# Varying a nanobody against holo-ACP synthase

The starting design was a nanobody (VHH) directed at holo-ACP synthase from Buchnera aphidicola. Residues are numbered sequentially along each chain, not by an antibody scheme.

Target sequence: MCIFGIGIDIVEIKRIRKIAFRLGDKLALRILSEAEQKEFLFQKNKISFLAKYFSIKEAASKALGMGIQKKISFKNFQIEKDSLGKPKLNLFKEAKKIALLNKIKFIHVSFTDEKSYVSAIVIMEK

Starting nanobody: QVQLQESGGGLVQAGGSLRLSCAASGNTSGILFMGWYRQAPGKEREFVAAILRRGSTAYADSVKGRFTISRDNAKNTVYLQMNSLKPEDTAVYYCASLMLAYWGQGTQVTVSS

Modelled complex:
Amino acid sequence: MCIFGIGIDIVEIKRIRKIAFRLGDKLALRILSEAEQKEFLFQKNKISFLAKYFSIKEAASKALGMGIQKKISFKNFQIEKDSLGKPKLNLFKEAKKIALLNKIKFIHVSFTDEKSYVSAIVIMEK
Amino acid sequence: QVQLQESGGGLVQAGGSLRLSCAASGNTSGILFMGWYRQAPGKEREFVAAILRRGSTAYADSVKGRFTISRDNAKNTVYLQMNSLKPEDTAVYYCASLMLAYWGQGTQVTVSS
């Protein structure tokens, strides 16, 4: 058992707010899966929610060794919560193919946020 | 810019029905779907119902089974059919985009006991 990859990302919430002002709903639709969009509808702080999910998915793409790009988009990742509220990450499409090829067995996700920033870490184990 | 216009509010007895409409006009390129929120006096605004881009729906637990959201893509309009209305449904109802960047002016719904 060994670590396949680690990804970390930090994002300023102002940056997400600026992009959201320019793109409107397109930003949320680009970052969030349909299941996550349903969760998003109930969120009071929409920008912070997007910043968190953006940061986790960026960290996940880095843990795969790729980064967000043409083959690996935000839609390759879906965040779910377990009964304790702990985030769990599901992989789809190209990200899932890479994970299967490299025999990744465990994915760990953690994040923290402050008034101005969100940071996330993703660790993938074989 | 984008304009969201609600209609269909009013006064109705408990157990009655109302149908709300929200039409979007102007440059709607930044609005890909619309939903309904409401705010009762002295309370925070809360989510009511939305229809997602692929046609699936989401409802607040308090309205499930009583409210139905639908969409007419040709008219850029969403509808909220509200049945079995209760006094606690009394609120100003707002149509809004997913990001809440665009809101209508709101329509008052009052349910008398």

The nanobody sat on a largely helical surface. Its CDR1 and CDR3 backbones hydrogen-bonded to target Asp25, while CDR3 side chains lay against target Leu29, Phe40 and Leu50. CDR2 met target Glu34 and Lys38, and framework residues reached target Leu41, Phe42 and Lys44. All structures and binding outcomes here were predicted by computer, not measured.

## 1. Binder positions 98 and 99

The first variant had isoleucine in place of Leu98 and leucine in place of Met99. Both original CDR3 residues hydrogen-bonded through their backbones to target Asp25 and packed against target Phe40.

Predicted recognition of the target was much poorer. Leu99 kept its hydrogen bond, but Ile98 lost target Asp25, Ala28 and Leu29. Branching next to the backbone may have suited this site badly.

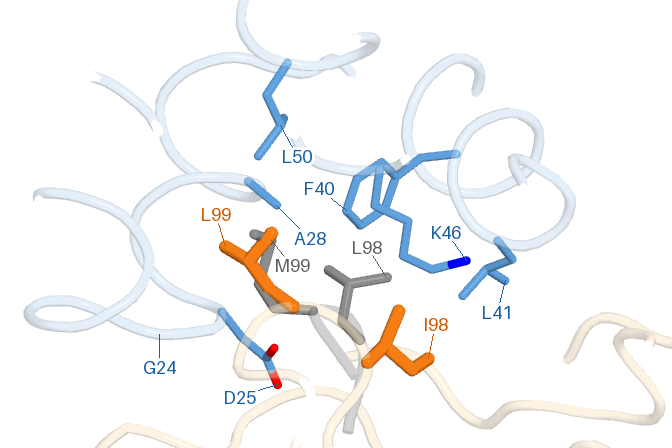
Ile98 and Leu99 near target Asp25 and Phe40, with old side chains gray, new ones orange and target residues blue. In every panel, a dashed line is a polar contact in that particular model; some don't hold up in repeat predictions, and the text doesn't count them.

## 2. Binder positions 32 and 100

This variant had histidine in place of Leu32 and glutamate in place of Leu100. In CDR1, Leu32 touched target Lys26 and Leu29 and made a backbone hydrogen bond to Asp25; in CDR3, Leu100 lay against target Lys46.

The binder was expected to bind about as tightly, and neither change was kept. Glu100 formed a salt bridge with target Lys46, while His32 retained only Leu29. Gain and loss may have cancelled.

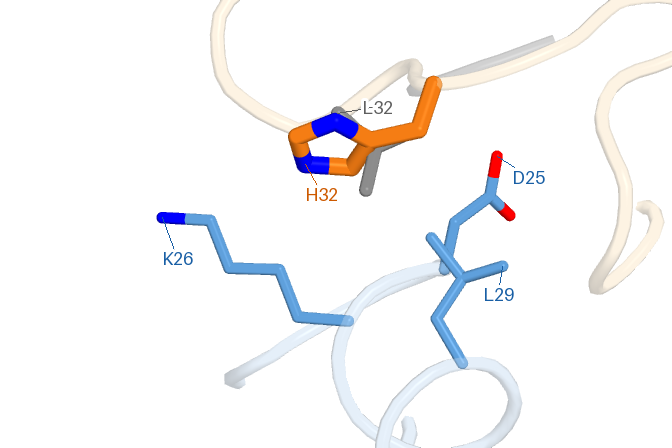
Histidine in place of Leu32, near target Asp25, Lys26 and Leu29.

## 3. Binder positions 29 and 32

CDR1 received tryptophan in place of Ser29, which grazed target Lys26, and aspartate in place of Leu32, the neighbor of target Asp25 and Leu29.

The variant was predicted to associate far less readily than the working design. Trp29 found no lasting partner, and Asp32 lost the backbone bond to target Asp25, perhaps through charge repulsion.

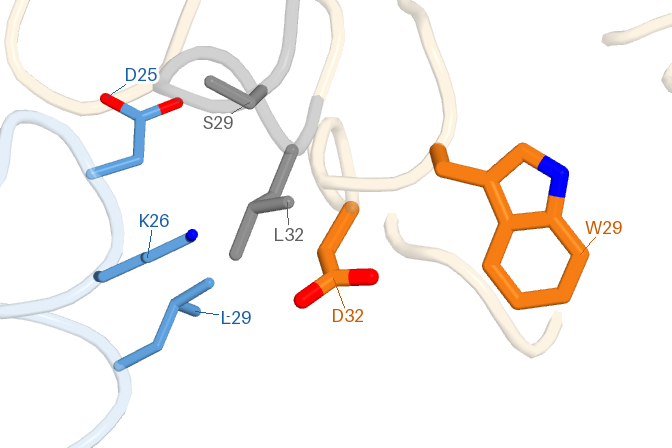
Trp29 and Asp32 with target Asp25, Lys26 and Leu29.

## 4. Binder positions 50 and 99

Next came valine in place of CDR2's Ala50, which touched target Leu41, and histidine in place of Met99, which packed against target Phe40 and Leu50.

Should both changes be made, the prediction ran, recognition would deteriorate sharply. No reliable complex emerged, leaving crowding by valine and the polarity of histidine as conjectures.

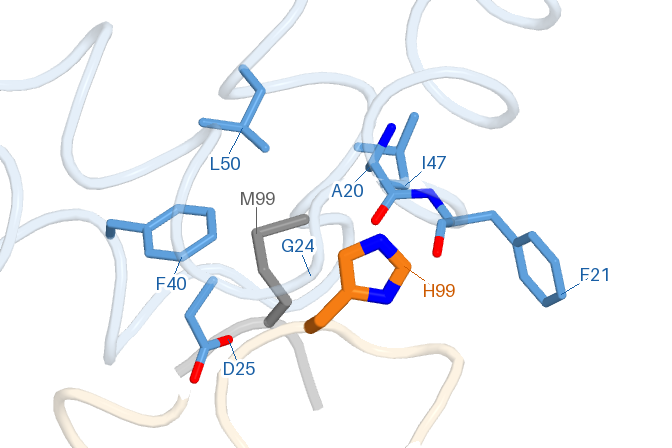
Histidine in place of Met99, with target Asp25, Phe40 and Leu50.

## 5. Binder positions 58 and 100

Methionine went in place of both Ala58, a CDR2 residue skimming target Lys38 and Leu41, and Leu100, beside target Lys46.

Computed recognition was much poorer. Yet Met58 packed against target Lys38, Leu41 and Phe42, and Met100 still reached Lys46, so the contacts did not explain the decline.

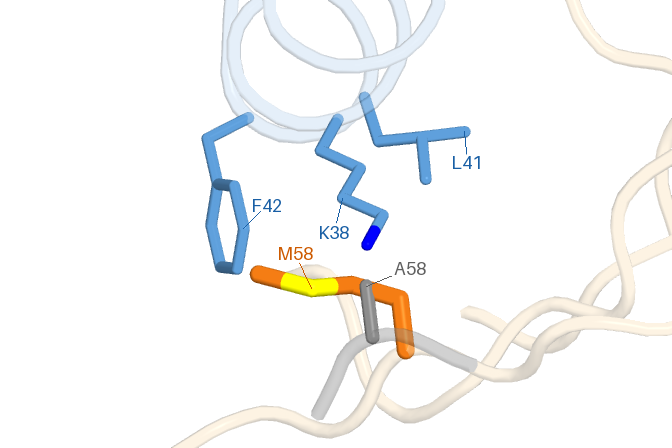
Methionine in place of Ala58, near target Lys38, Leu41 and Phe42.

## 6. Binder positions 52 and 97

This variant carried lysine in place of Leu52, which rested on target Glu34 and Lys38, and arginine in place of Ser97, which brushed target Asp25.

The binder was expected to bind less tightly. Lys52 and Arg97 formed salt bridges with target Glu34 and Asp25 respectively, but Leu52's packing and binder Ser56's hydrogen bond to Glu34 disappeared. Exposed charge pairs, competing with water, may have been poor compensation.

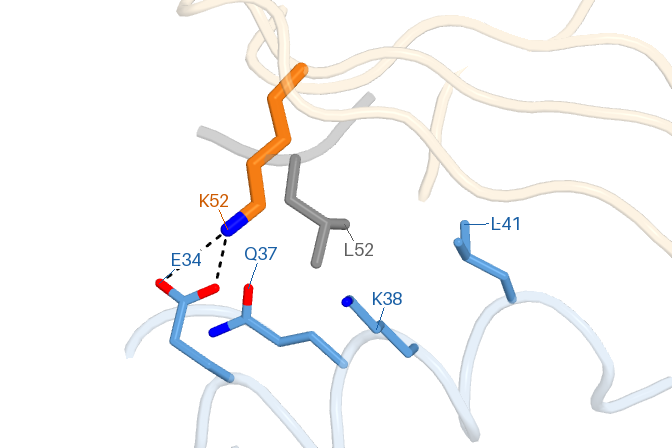
Lysine in place of Leu52, near target Glu34 and Lys38.

## 7. Binder positions 33 and 56

Aspartate went in place of both Phe33, which packed against target Leu41, and Ser56, which hydrogen-bonded to target Glu34.

Modelled association fell far below that of the working design, and no dependable pose was found. Placing one carboxylate by a leucine and another by a glutamate was plausibly costly.

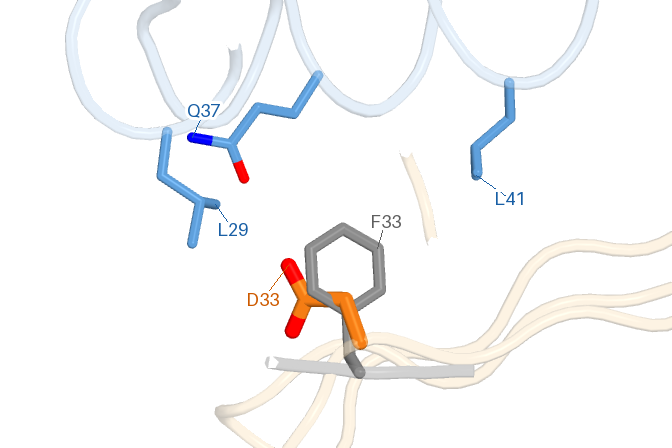
Aspartate in place of Phe33, with target Leu29, Gln37 and Leu41.

## 8. Binder positions 30 and 100

The changes were lysine in place of Gly30, whose backbone bonded to that of target Asp25, and serine in place of Leu100, against target Lys46.

Recognition was predicted to improve greatly, and this became the working design. Lys30 kept the backbone bond, lay along target Gly24 and hydrogen-bonded to the backbone of target Phe21. Ser100 hydrogen-bonded to target Lys46. Binder Phe33 and Leu98 gained backbone bonds to target Asp25 and Lys46 respectively. This wider network probably helped, though neither change could be credited alone.

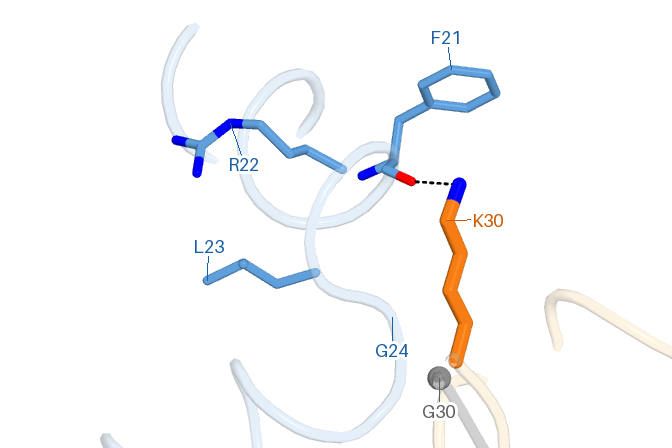
Lysine in place of Gly30, beside target Phe21 through Gly24.

## 9. Binder positions 52 and 98

This variant had arginine in place of Leu52, then touching target Glu34, Gln37 and Lys38, and glutamate in place of Leu98, nestled among target Ala28, Leu29, Phe40 and Leu41.

Predicted recognition was much poorer, with no trustworthy pose. Burying a charge in Leu98's nonpolar surroundings was one likely penalty.

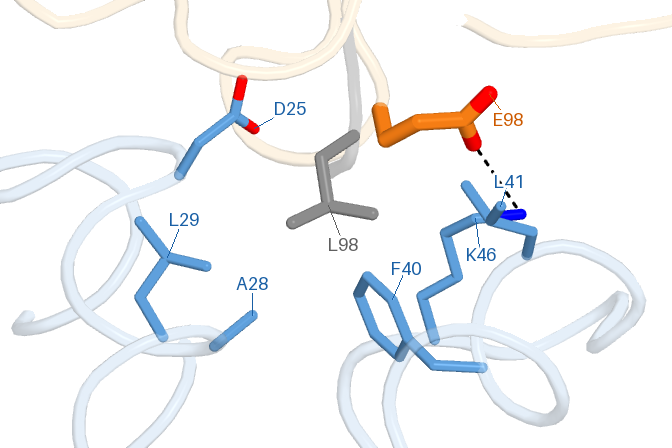
Glutamate in place of Leu98, with target Asp25, Leu29, Phe40 and Leu41.

## 10. Binder positions 32 and 52

Proline went in place of Leu32, backbone-bonded to target Asp25, and aspartate in place of Leu52, against target Glu34 and Lys38.

The binder was expected to bind far less tightly. Pro32, lacking an amide hydrogen, lost the bond, and binder Lys30 let go of target Phe21 and Gly24. Asp52 made no persistent contact, possibly repelled by Glu34.

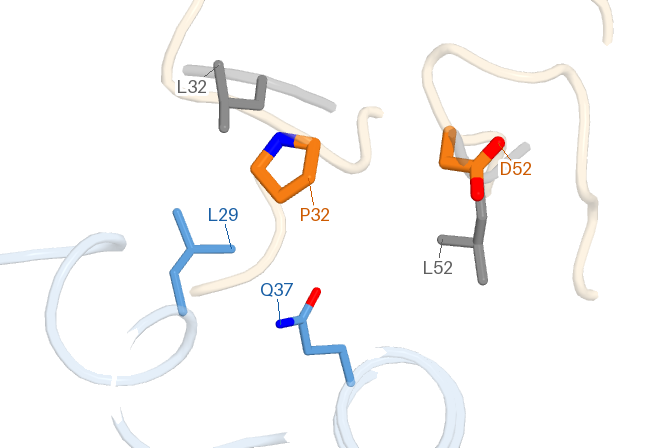
Pro32 and Asp52 with target Leu29 and Gln37, the old binder overlaid on the new pose.

## 11. Binder positions 56 and 58

CDR2 received histidine in place of Ser56, now only grazing target Glu34 and Lys38, and glycine in place of Ala58, which packed against Lys38.

The variant was predicted to associate much less readily. Both new residues made only glancing contact, and binder Leu52 left target Glu34 and Lys38, suggesting an unsettled loop.

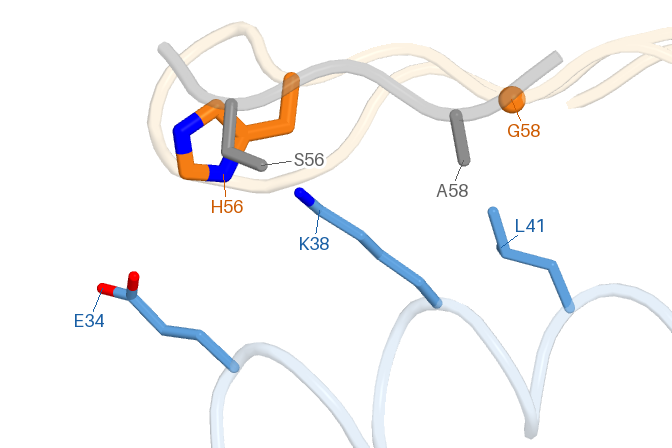
His56 and Gly58 with target Glu34, Lys38 and Leu41.

## 12. Binder positions 52 and 99

This variant had asparagine in place of Leu52, on target Glu34, Gln37 and Lys38, and leucine in place of Met99, on target Phe40 and Leu50.

With these changes, recognition was forecast to deteriorate sharply. Leu99 reproduced methionine's contacts, but Asn52 merely brushed target Gln37, and binder Thr57 and Leu98 lost backbone bonds to target Lys38 and Asp25 respectively. Weaker CDR2 packing may have contributed.

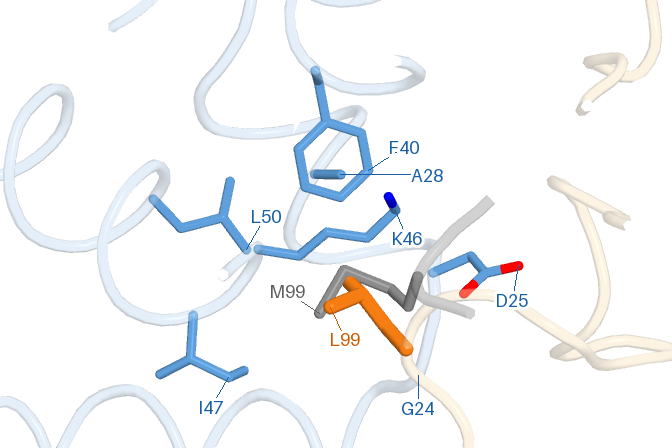
Leucine in place of Met99, near target Asp25, Phe40 and Leu50.

## 13. Binder positions 56 and 57

The changes were glutamate in place of Ser56, at the edge of target Glu34 and Lys38, and glycine in place of Thr57, whose backbone bonded to Lys38.

Computed recognition was much poorer. Glu56 paired with target Lys38 but approached the like-charged Glu34, and Gly57 lost contact. Repulsion and added flexibility may have outweighed the new salt bridges, including one from binder Arg54 to Glu34.

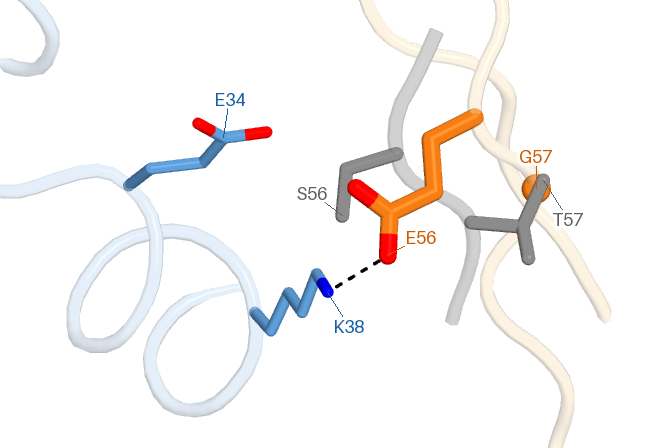
Glu56 and Gly57 with target Glu34 and Lys38.

## 14. Binder positions 32 and 53

Here proline stood in place of Leu32, hydrogen-bonded to target Asp25, and glycine in place of Arg53, which had no regular target partner.

The binder was expected to bind less tightly. Gly53 stayed disengaged. Pro32 touched target Asp25 without bonding, and binder Lys30 again lost target Phe21 and Gly24, suggesting that proline disturbed CDR1.

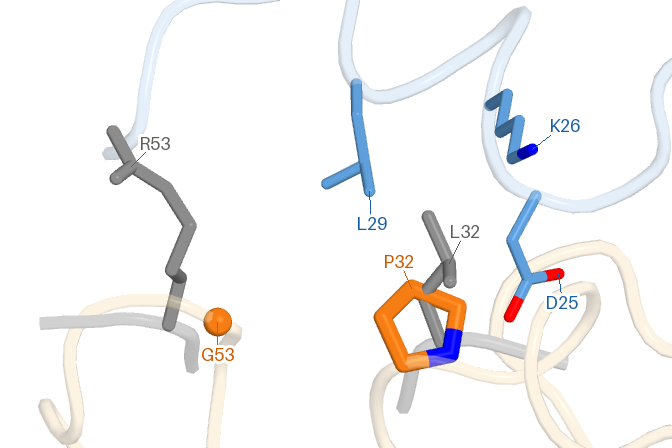
Pro32 and Gly53 with target Asp25, Lys26 and Leu29.

## 15. Binder positions 30 and 32

This variant had glycine in place of Lys30, which reached target Phe21 and Gly24, and tyrosine in place of Leu32, on target Asp25, Lys26 and Leu29.

It was predicted to associate less readily. Gly30 kept only its backbone bond, while binder Tyr32 and Phe33 lost theirs to target Asp25. Either change could have loosened CDR1.

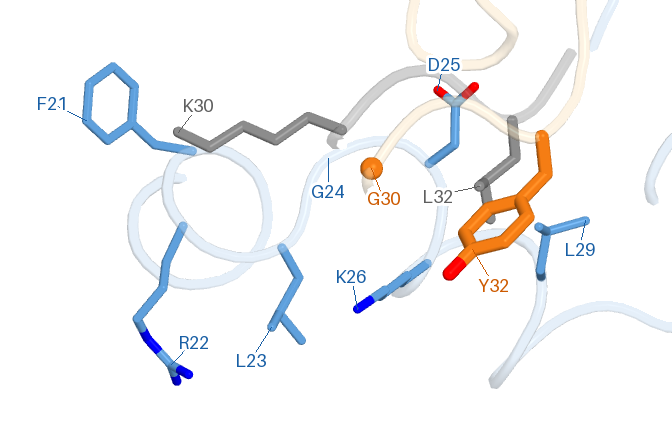
Gly30 and Tyr32 with target Phe21 through Lys26, and Leu29.

## 16. Binder positions 56 and 98

Asparagine went in place of Ser56, lightly touching target Glu34, and valine in place of Leu98, which spanned target Asp25, Leu29, Phe40 and Lys46.

Recognition was predicted to deteriorate greatly. Asn56 hydrogen-bonded to target Glu34, but Val98 lost both backbone bonds, along with target Ala28 and Leu29. The resemblance to Ile98 again suggested a poor fit for branching near the backbone.

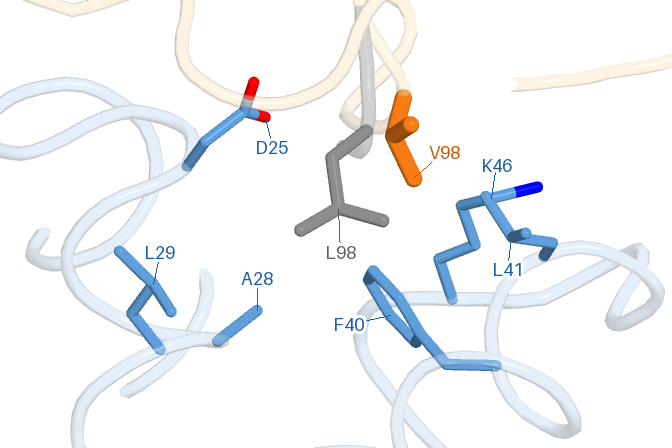
Valine in place of Leu98, with target Asp25, Ala28, Leu29 and Phe40.

## 17. Binder positions 32 and 54

The changes were alanine in place of Leu32, on target Asp25, Lys26 and Leu29, and asparagine in place of Arg54, which lay against target Glu34.

Predicted recognition was better, and this became the working design. Ala32 gave up target Lys26 but kept Leu29 and the Asp25 backbone bond, although binder Phe33 lost its own. Asn54 still touched target Glu34. Leucine's bulk appeared dispensable, but the contacts did not explain the gain.

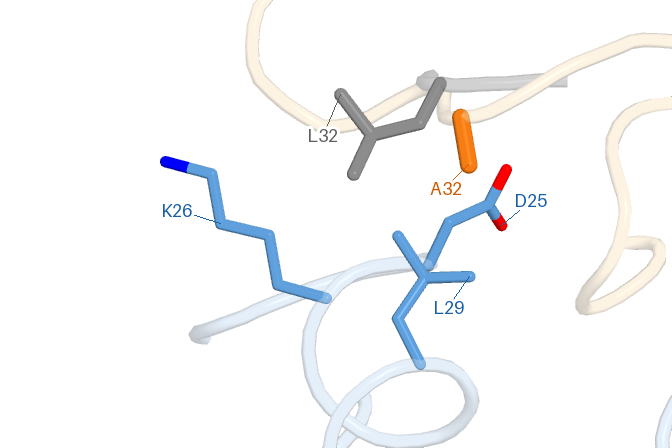
Alanine in place of Leu32, near target Asp25, Lys26 and Leu29.

## 18. Binder positions 52 and 99

This variant had tyrosine in place of Leu52, on target Glu34 and Lys38, and serine in place of Met99, on target Ala28, Phe40 and Leu50.

The binder was expected to bind far less tightly. Tyr52 made only fleeting contacts, and Ser99 added a hydrogen bond to target Asp25 but abandoned the nonpolar patch. Lost packing at both sites probably mattered.

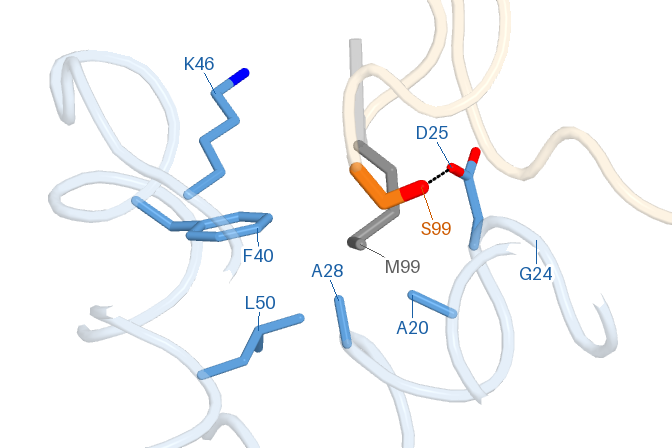
Serine in place of Met99, with target Asp25, Phe40 and Leu50.

## What the target wanted

Variant 17 was the best overall, carrying Lys30, Ala32, Asn54 and Ser100. Its interface was modelled with confidence, and its predicted binding far exceeded that of the starting design.

Final nanobody: QVQLQESGGGLVQAGGSLRLSCAASGNTSKIAFMGWYRQAPGKEREFVAAILRNGSTAYADSVKGRFTISRDNAKNTVYLQMNSLKPEDTAVYYCASLMSAYWGQGTQVTVSS

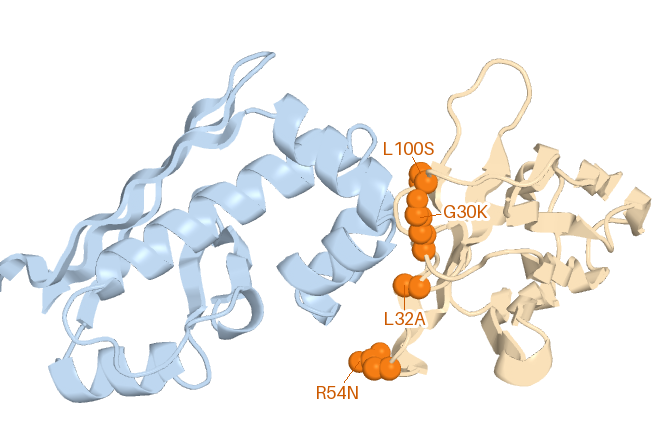
The final complex, with the target pale blue, the binder pale orange and side chains differing from the start as orange spheres.

Changes always came in pairs, so preferences at single positions remained inferences. The predictions favored backbone hydrogen bonds from binder positions 30, 32, 98 and 99 to target Asp25, with Leu98 and Met99 covering the nonpolar patch around target Phe40. Binder Phe33, Phe47 and Ala50 enclosed target Leu41, while Leu52, Thr57 and Ala58 held target Lys38. At the rim, the favored combination was a long lysine at 30, a small alanine at 32, and polar asparagine and serine at 54 and 100.

The predictions disfavored variants with proline at 32, isoleucine or valine at 98, charges against nonpolar patches, or any tested replacement of Leu52, Ser56 or Met99. New salt bridges never sufficed to improve predicted binding when packing or backbone bonds were lost.